# Tuning a minibinder against a rubrerythrin diiron-binding domain

The target is a rubrerythrin diiron-binding domain-containing protein: MSVIIMGTNEIKKINTISGKSFEEVRNQLLRRTIRLKERVSQRYEELYNQSMLDHVKKLLDDLKKKESEDIRLIRKAMETGTMKMGTNDSTGIDYGMLDHILSSDLDDPNPNDLGSVLLSAIKMSNDLQKVLSIMSEEYKGPSSSNVFRKLAEHETENKNRLSEIYDEMINKDYW

The starting binder is a 63-residue miniprotein: MSEELKRPERVIRRLVESLRGNGGSRETKYIVALFVNPFVDDDDDDDVTDESVDEAVAAYLSL

Computed backbone of the complex, before any changes:
Amino acid sequence: MSVIIMGTNEIKKINTISGKSFEEVRNQLLRRTIRLKERVSQRYEELYNQSMLDHVKKLLDDLKKKESEDIRLIRKAMETGTMKMGTNDSTGIDYGMLDHILSSDLDDPNPNDLGSVLLSAIKMSNDLQKVLSIMSEEYKGPSSSNVFRKLAEHETENKNRLSEIYDEMINKDYW
Amino acid sequence: MSEELKRPERVIRRLVESLRGNGGSRETKYIVALFVNPFVDDDDDDDVTDESVDEAVAAYLSL
Repeated sequence: MSVIIMGTNEIKKINTISGKSFEEVRNQLLRRTIRLKERVSQRYEELYNQSMLDHVKKLLDDLKKKESEDIRLIRKAMETGTMKMGTNDSTGIDYGMLDHILSSDLDDPNPNDLGSVLLSAIKMSNDLQKVLSIMSEEYKGPSSSNVFRKLAEHETENKNRLSEIYDEMINKDYW
Repeated sequence: MSEELKRPERVIRRLVESLRGNGGSRETKYIVALFVNPFVDDDDDDDVTDESVDEAVAAYLSL
């Protein structure tokens, strides 16, 4: 409905966020982040059940556990307004070395192809860290803690970790 | 001091521009719709469909 924006009533619906406190807006956006991670976790579970390869199943289980842990941390941040993640390892650097691979449609990875699953997960972290970075800049809030910045750094670190695994996989084929 | 909450339109534009280059993937569109559509509620998950996501993305790509 609101996605087909017509007339002044749709403009009023868009402004609903502007009438909320910072904490309410923050928590609404964090809830949307949880919604995304729940969808992603369910897709990893489906792929796990379809895969016949133990090493792909292990990756998918690790990916699902990461999403579940993130969801729990986000729920606590909704209550406390703060988040503790590996902030000391904040790189914030997106090397973009896989960007041409990420431009393809990676929606339906092959559960028996480790590279396919890795690229799908890398793309998810890439897209989500961009969204969270925008949120961190647009919704800074009154405190020095920035939940969206910490989440963005966390997703960037996950993208980098998975990219290293992908790179190692490809390089081992030459040896 | 005002919180600059007129930012919903700016945020939408930044999200669309940031993710435009990712080939129109279904999952990328879902992300945009979740953060662009102010009426998506976690209690009303059934209101977020692939069709509603495509409509949200199309509406905001014209910006």

The site is mostly helical. The binder's first helix lies along the target's D127 to Y139 stretch, while its second reaches target R32, L36, R39, R43 and the loop around D107. Hydrophobic target residues such as V131 and M135 sit between these charged regions.

Structures and outcomes alike are computed, not measured, with binding changes reflecting how a model judges each variant's interface. Each step alters the incumbent, meaning the best design so far.

## The end of helix 2 and the face of helix 1

Let's talk about D41N. It makes no real difference to predicted binding. Binder D41, in the loop after helix 2, only grazes target R35, and the asparagine finds no steady partner. The pose shifts, but this peripheral charge looks dispensable. The starting design remains the incumbent.

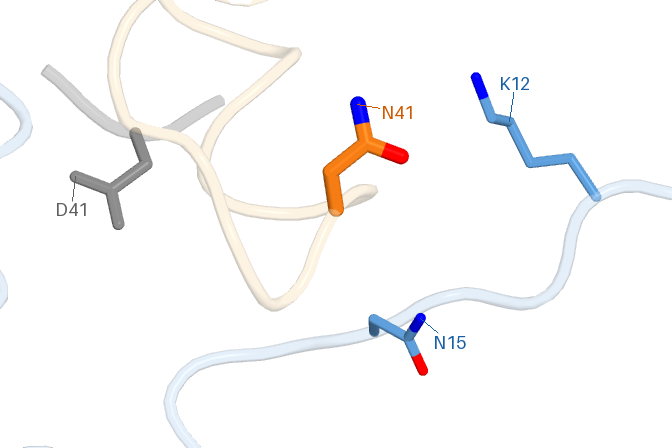
D41N near target K12 and N15, with the old binder laid onto the new pose; in close-ups the old side chain is gray, the new one orange and target residues blue. These views use one predicted model apiece and draw its polar contacts as dashes; a bond that most other predictions lack is treated as absent in the text.

As a result of L19Q/N37S, predicted affinity is lost, and the pair is dropped. Binder L19 in helix 1 rests on target D127 and K130, while N37 in helix 2 touches target V3 and hydrogen-bonds to R32 through the backbone. The swaps make one position polar and shorten the other, but the model cannot place the variant reliably, so I can't assign blame.

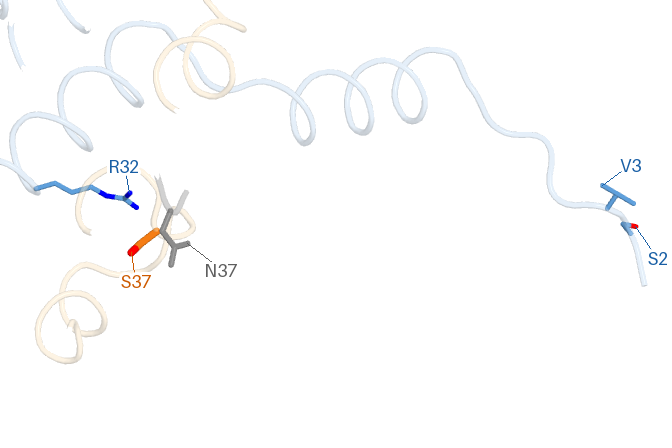
N37S with target S2, V3 and R32.

R7K leaves an equally good binder in the prediction. The helix 1 arginine leans on target Y139. In a shifted pose, lysine keeps that contact and adds a hydrogen bond to the backbone of target E138. Either long, positive side chain seems to suit this acidic edge, and the incumbent keeps R7.

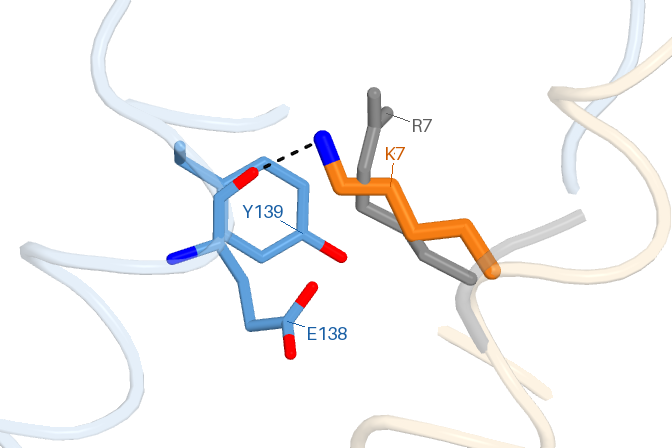
R7K with target E138 and Y139.

Introduced into the incumbent, R14Y/N22W produces a large loss in predicted binding and is discarded. Binder R14 in helix 1 lies on target I134 and forms salt bridges with E137 and E138. Binder N22, in the following loop, hydrogen-bonds to target K123 and D127. Tyrosine cannot supply the charge, and tryptophan is bulky for a polar spot. Both are plausible costs, though there is no trustworthy pose to check.

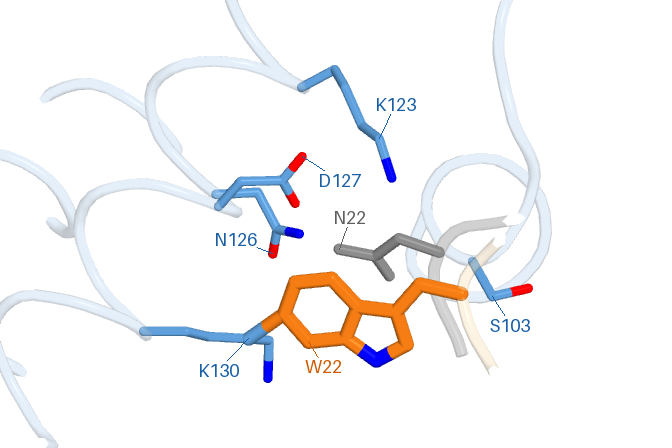
N22W with target S103, K123, N126, D127 and K130.

From what the model says, R14N/D42Q likely diminishes binding, so the incumbent stands. Again the pose is uncertain. Binder D42, in the loop after helix 2, hardly touches target R31, which makes the loss of R14's salt bridges the more obvious suspect. Neither tyrosine nor asparagine can replace them, although neither is tested alone.

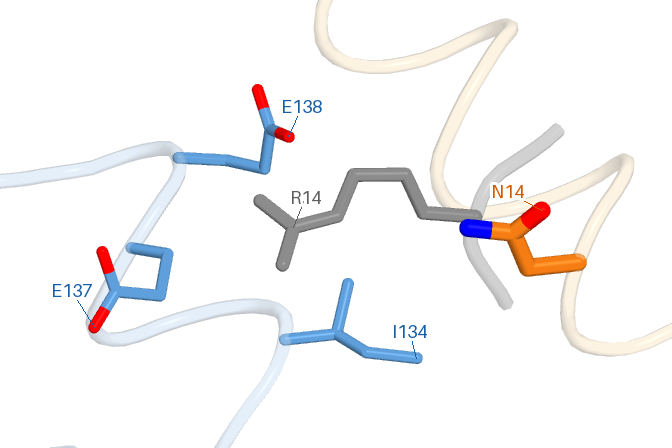
R14N with target I134, E137 and E138.

Let's talk about S18F. It helps predicted binding and becomes the incumbent. The small helix 1 serine only brushes target K130 and I134, whereas phenylalanine packs against D127, K130 and V131. The ring probably fills unused space, covering the valine and the nonpolar stems of its charged neighbors. As the pose adjusts, binder F35 also gains target L29 and L128, while binder L15 loses target I134.

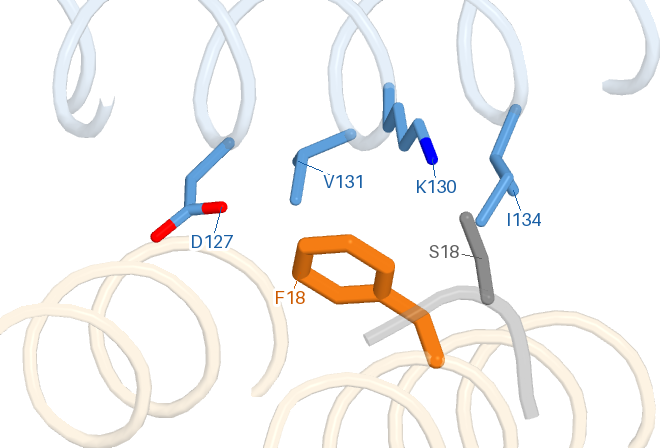
S18F with target D127, K130, V131 and I134.

## Helix 2 and the hydrophobic center

As a result of E27R/P38L, predicted affinity is neither gained nor lost. Both sit in helix 2. Reversing the charge at binder position 27 trades salt bridges with target R39 and R43 for one with D107, plus contacts with S120 and M124. Leucine at 38 keeps proline's packing on target L29 and R32 and adds Q28 and T16. The gains and losses may simply cancel, and neither swap is kept.

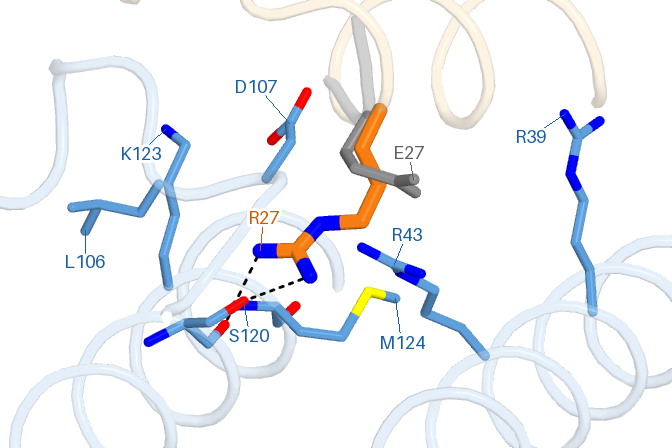
E27R with target R39, R43, D107, S120 and M124.

F35W/D42I leaves a weaker binder, by the model's estimate, and is set aside. Binder F35 nestles among target L29, T33, L128, V131, L132 and M135. Tryptophan retains much of this and hydrogen-bonds to L29 and T33, but loses L128. Isoleucine takes binder position 42 from marginal contact to packing on target R31 and R32. However, the pose moves, and binder E27 loses its bridge to target R39. The larger ring may fit poorly, though either swap could drive the shift.

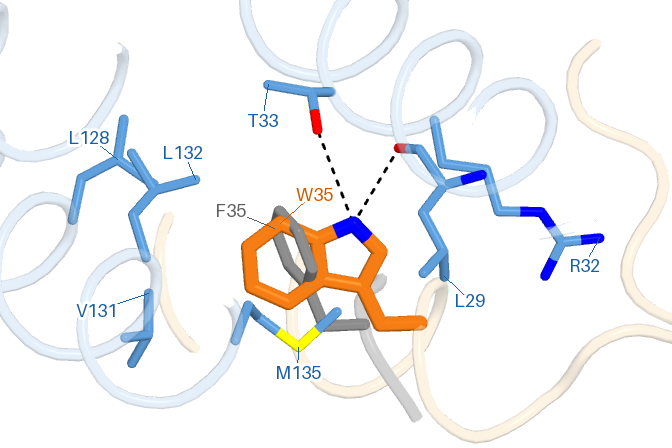
F35W with target L29, T33, L128, V131, L132 and M135.

Introduced into the incumbent, L34W produces a loss in predicted binding, so leucine stays. Binder L34 sits against target R35 and L36, and tryptophan holds only R35. The pose shifts, and binder S25 loses its hydrogen bond to target D107. My reading is that the broad ring cannot settle against L36 as leucine does.

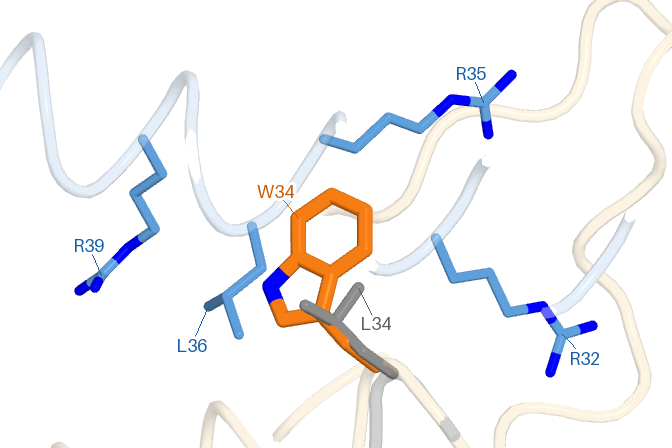
L34W with target R32, R35, L36 and R39.

From what the model says, F35M/L63M likely diminishes binding, and it is not carried forward. Of phenylalanine's partners at binder position 35, methionine keeps only target T33 and V131. At the binder's C-terminus, a glancing contact with target M6 gives way to packing on I11. Both replacements for F35 lose some of its hydrophobic partners, suggesting that its shape matters, though each comes with a second swap.

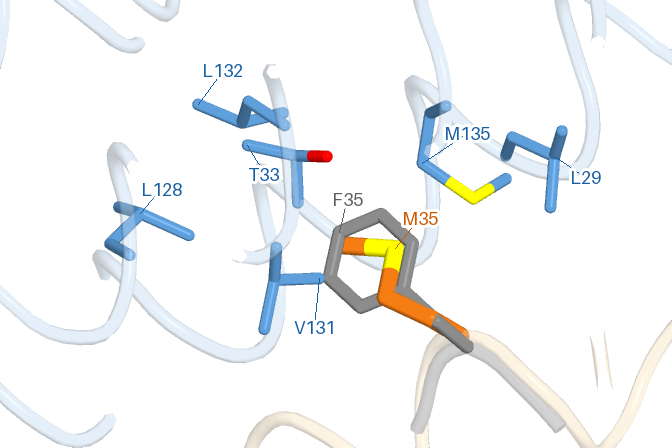
F35M with target L29, T33, L128, V131, L132 and M135.

Let's talk about F18D/N37D. It hurts predicted binding badly and is rejected. Aspartate at binder position 18 loses the ring's packing on target D127, K130 and V131. At 37, packing on target R32 gives way to a backbone hydrogen bond. The pose shifts, and binder R10 loses its bridge to target E138. Since S18F helps alone, I suspect position 18 most: a short acid covers little surface and may be repelled by target D127.

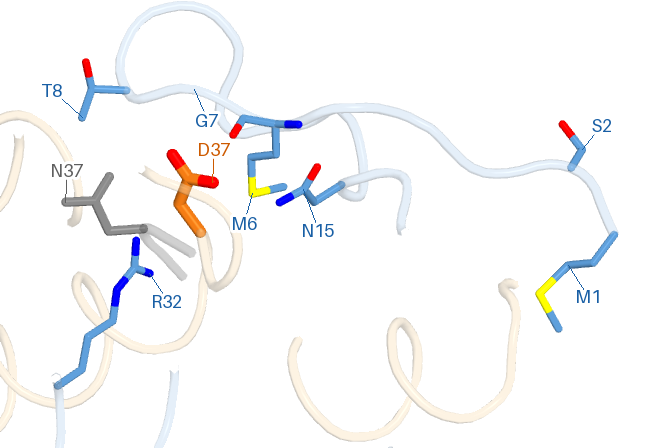
N37D with target residues including M6, N15 and R32.

## The acidic loop and the chain ends

As a result of V40A/L63I, predicted affinity stays about level, and the incumbent is unchanged. Just past helix 2, binder V40 packs on target I4, while alanine merely skims R32. The terminal isoleucine packs on target I5 and M6, where leucine only grazes M6. Either these contacts with the target's N-terminus count for little, or the changes offset each other.

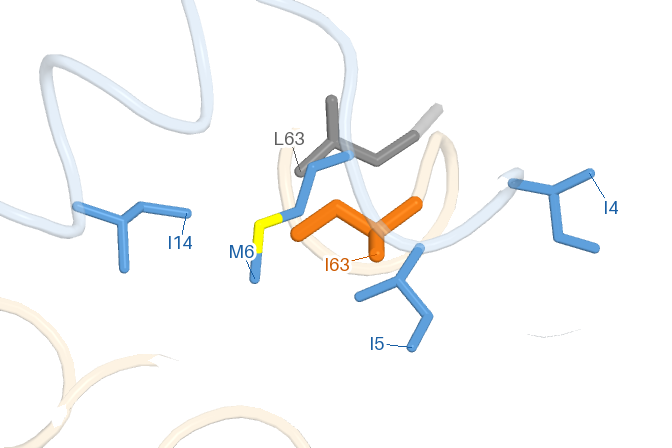
L63I with target I4, I5, M6 and I14, the old binder laid onto the new pose.

D42N/V48I leaves a stronger binder in the prediction and takes over as incumbent. Both positions lie in the binder's acidic loop. D42 brushes target Q28 and R32, and its replacement only brushes K20. V48 grazes target R32 and R35, and isoleucine has no steady contact. The pose shifts, but these contacts don't explain the gain.

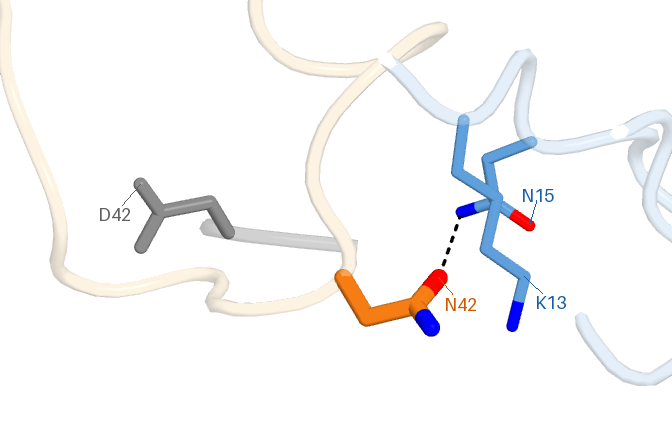
D42N near target K13 and N15, the old binder laid onto the new pose.

Introduced into the incumbent, L5E/D43Q produces a gain in predicted binding, and both swaps are kept. Early in helix 1, binder L5 packs on target F22 and Y139, contacts that glutamate gives up. In the loop, binder position 43 goes from scarcely touching target R32 to a backbone hydrogen bond with it. Binder R7 also gains packing on target E138, and binder L34 on R35. A better-seated loop could be responsible, but the two swaps are not separated.

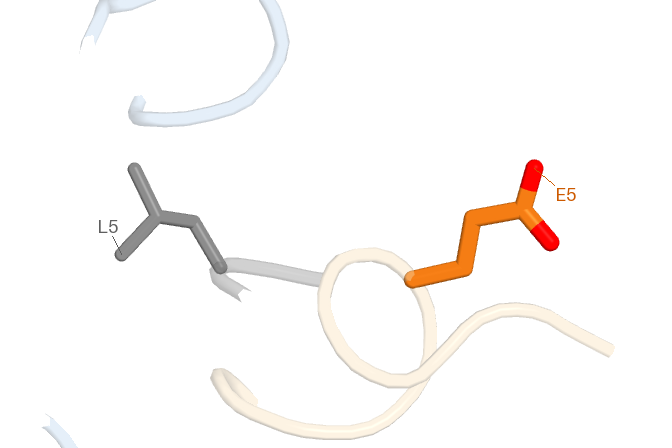
L5E, with the old binder laid onto the new pose and no target residue close enough to draw.

## The arginine patch

From what the model says, E27Q/L34F likely diminishes binding, so the incumbent holds. Glutamine at binder position 27 gives up the bridges to target R39 and R43 and moves to L106 and K123. Phenylalanine at 34 keeps target R35 and L36 but no longer packs on R32. Unlike the earlier arginine at 27, glutamine cannot form a substitute salt bridge, which may matter. Still, an aromatic ring at 34 has already lowered the prediction alone.

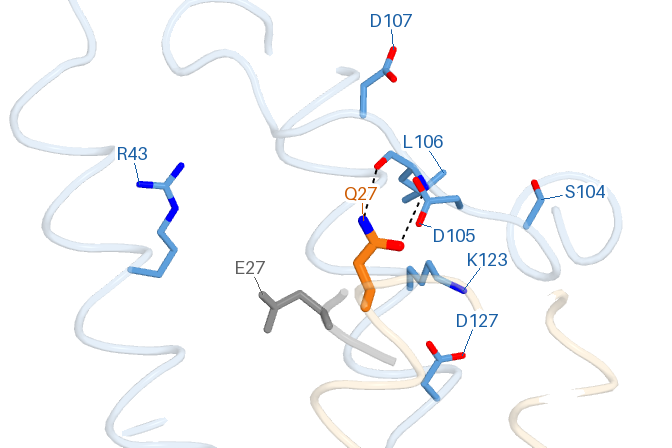
E27Q with target R43, L106, D107 and K123.

Let's talk about R26Y/D50N. It sharply hurts predicted binding and is dropped. At the start of helix 2, binder R26 sits near the like-charged target R39 and has a backbone hydrogen bond to D107. Tyrosine removes the repulsion and packs on R39, but loses that bond. In the loop, binder D50 bridges target R39 and R43, while asparagine makes no steady contact. Those lost bridges are a likely cost, though the pose shifts and tyrosine may contribute.

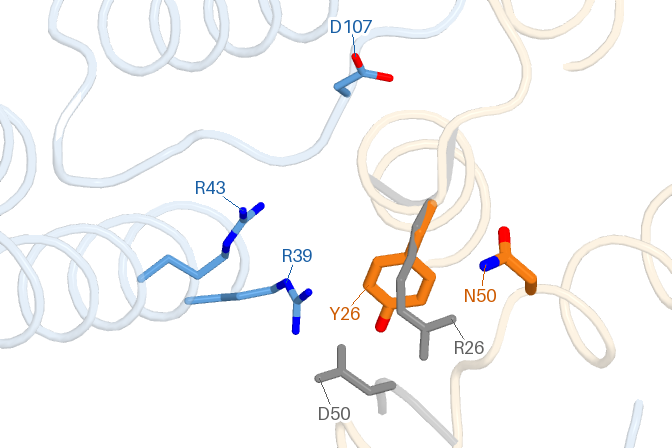
R26Y/D50N with target R39, R43 and D107.

## What the target wants

The best design carries L5E/S18F/D42N/D43Q/V48I and is predicted to bind far better than the start, with a confidently modeled interface: MSEEEKRPERVIRRLVEFLRGNGGSRETKYIVALFVNPFVDNQDDDDITDESVDEAVAAYLSL

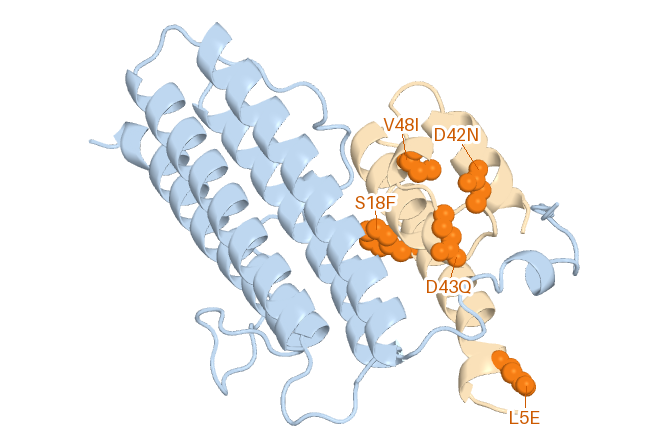
The whole final complex, target in pale blue and binder in pale orange, with side chains that differ from the start as orange spheres.

The predictions favor a snug hydrophobic center. Binder F18 covers target V131 and K130, and it has the clearest support because it is the only gain from a lone swap. Binder L15, I31 and F35 also pack around target V131, while L34 rests against target L36.

Around that center, they favor complementary charges: binder R10 and R14 facing target E138, with R14 also reaching E137, and binder E27 and D50 facing target R39 and R43. Binder D45 and D46 pair with target R31 and R35. The loop need not be acidic throughout, since neutral amides are tolerated at binder positions 41, 42 and 43.

On the binder, the predictions argue against tryptophan at 34. With less certainty, because these swaps come in pairs, they also argue against an acid at 18, tryptophan or methionine at 35, and neutral replacements for R14, E27 or D50.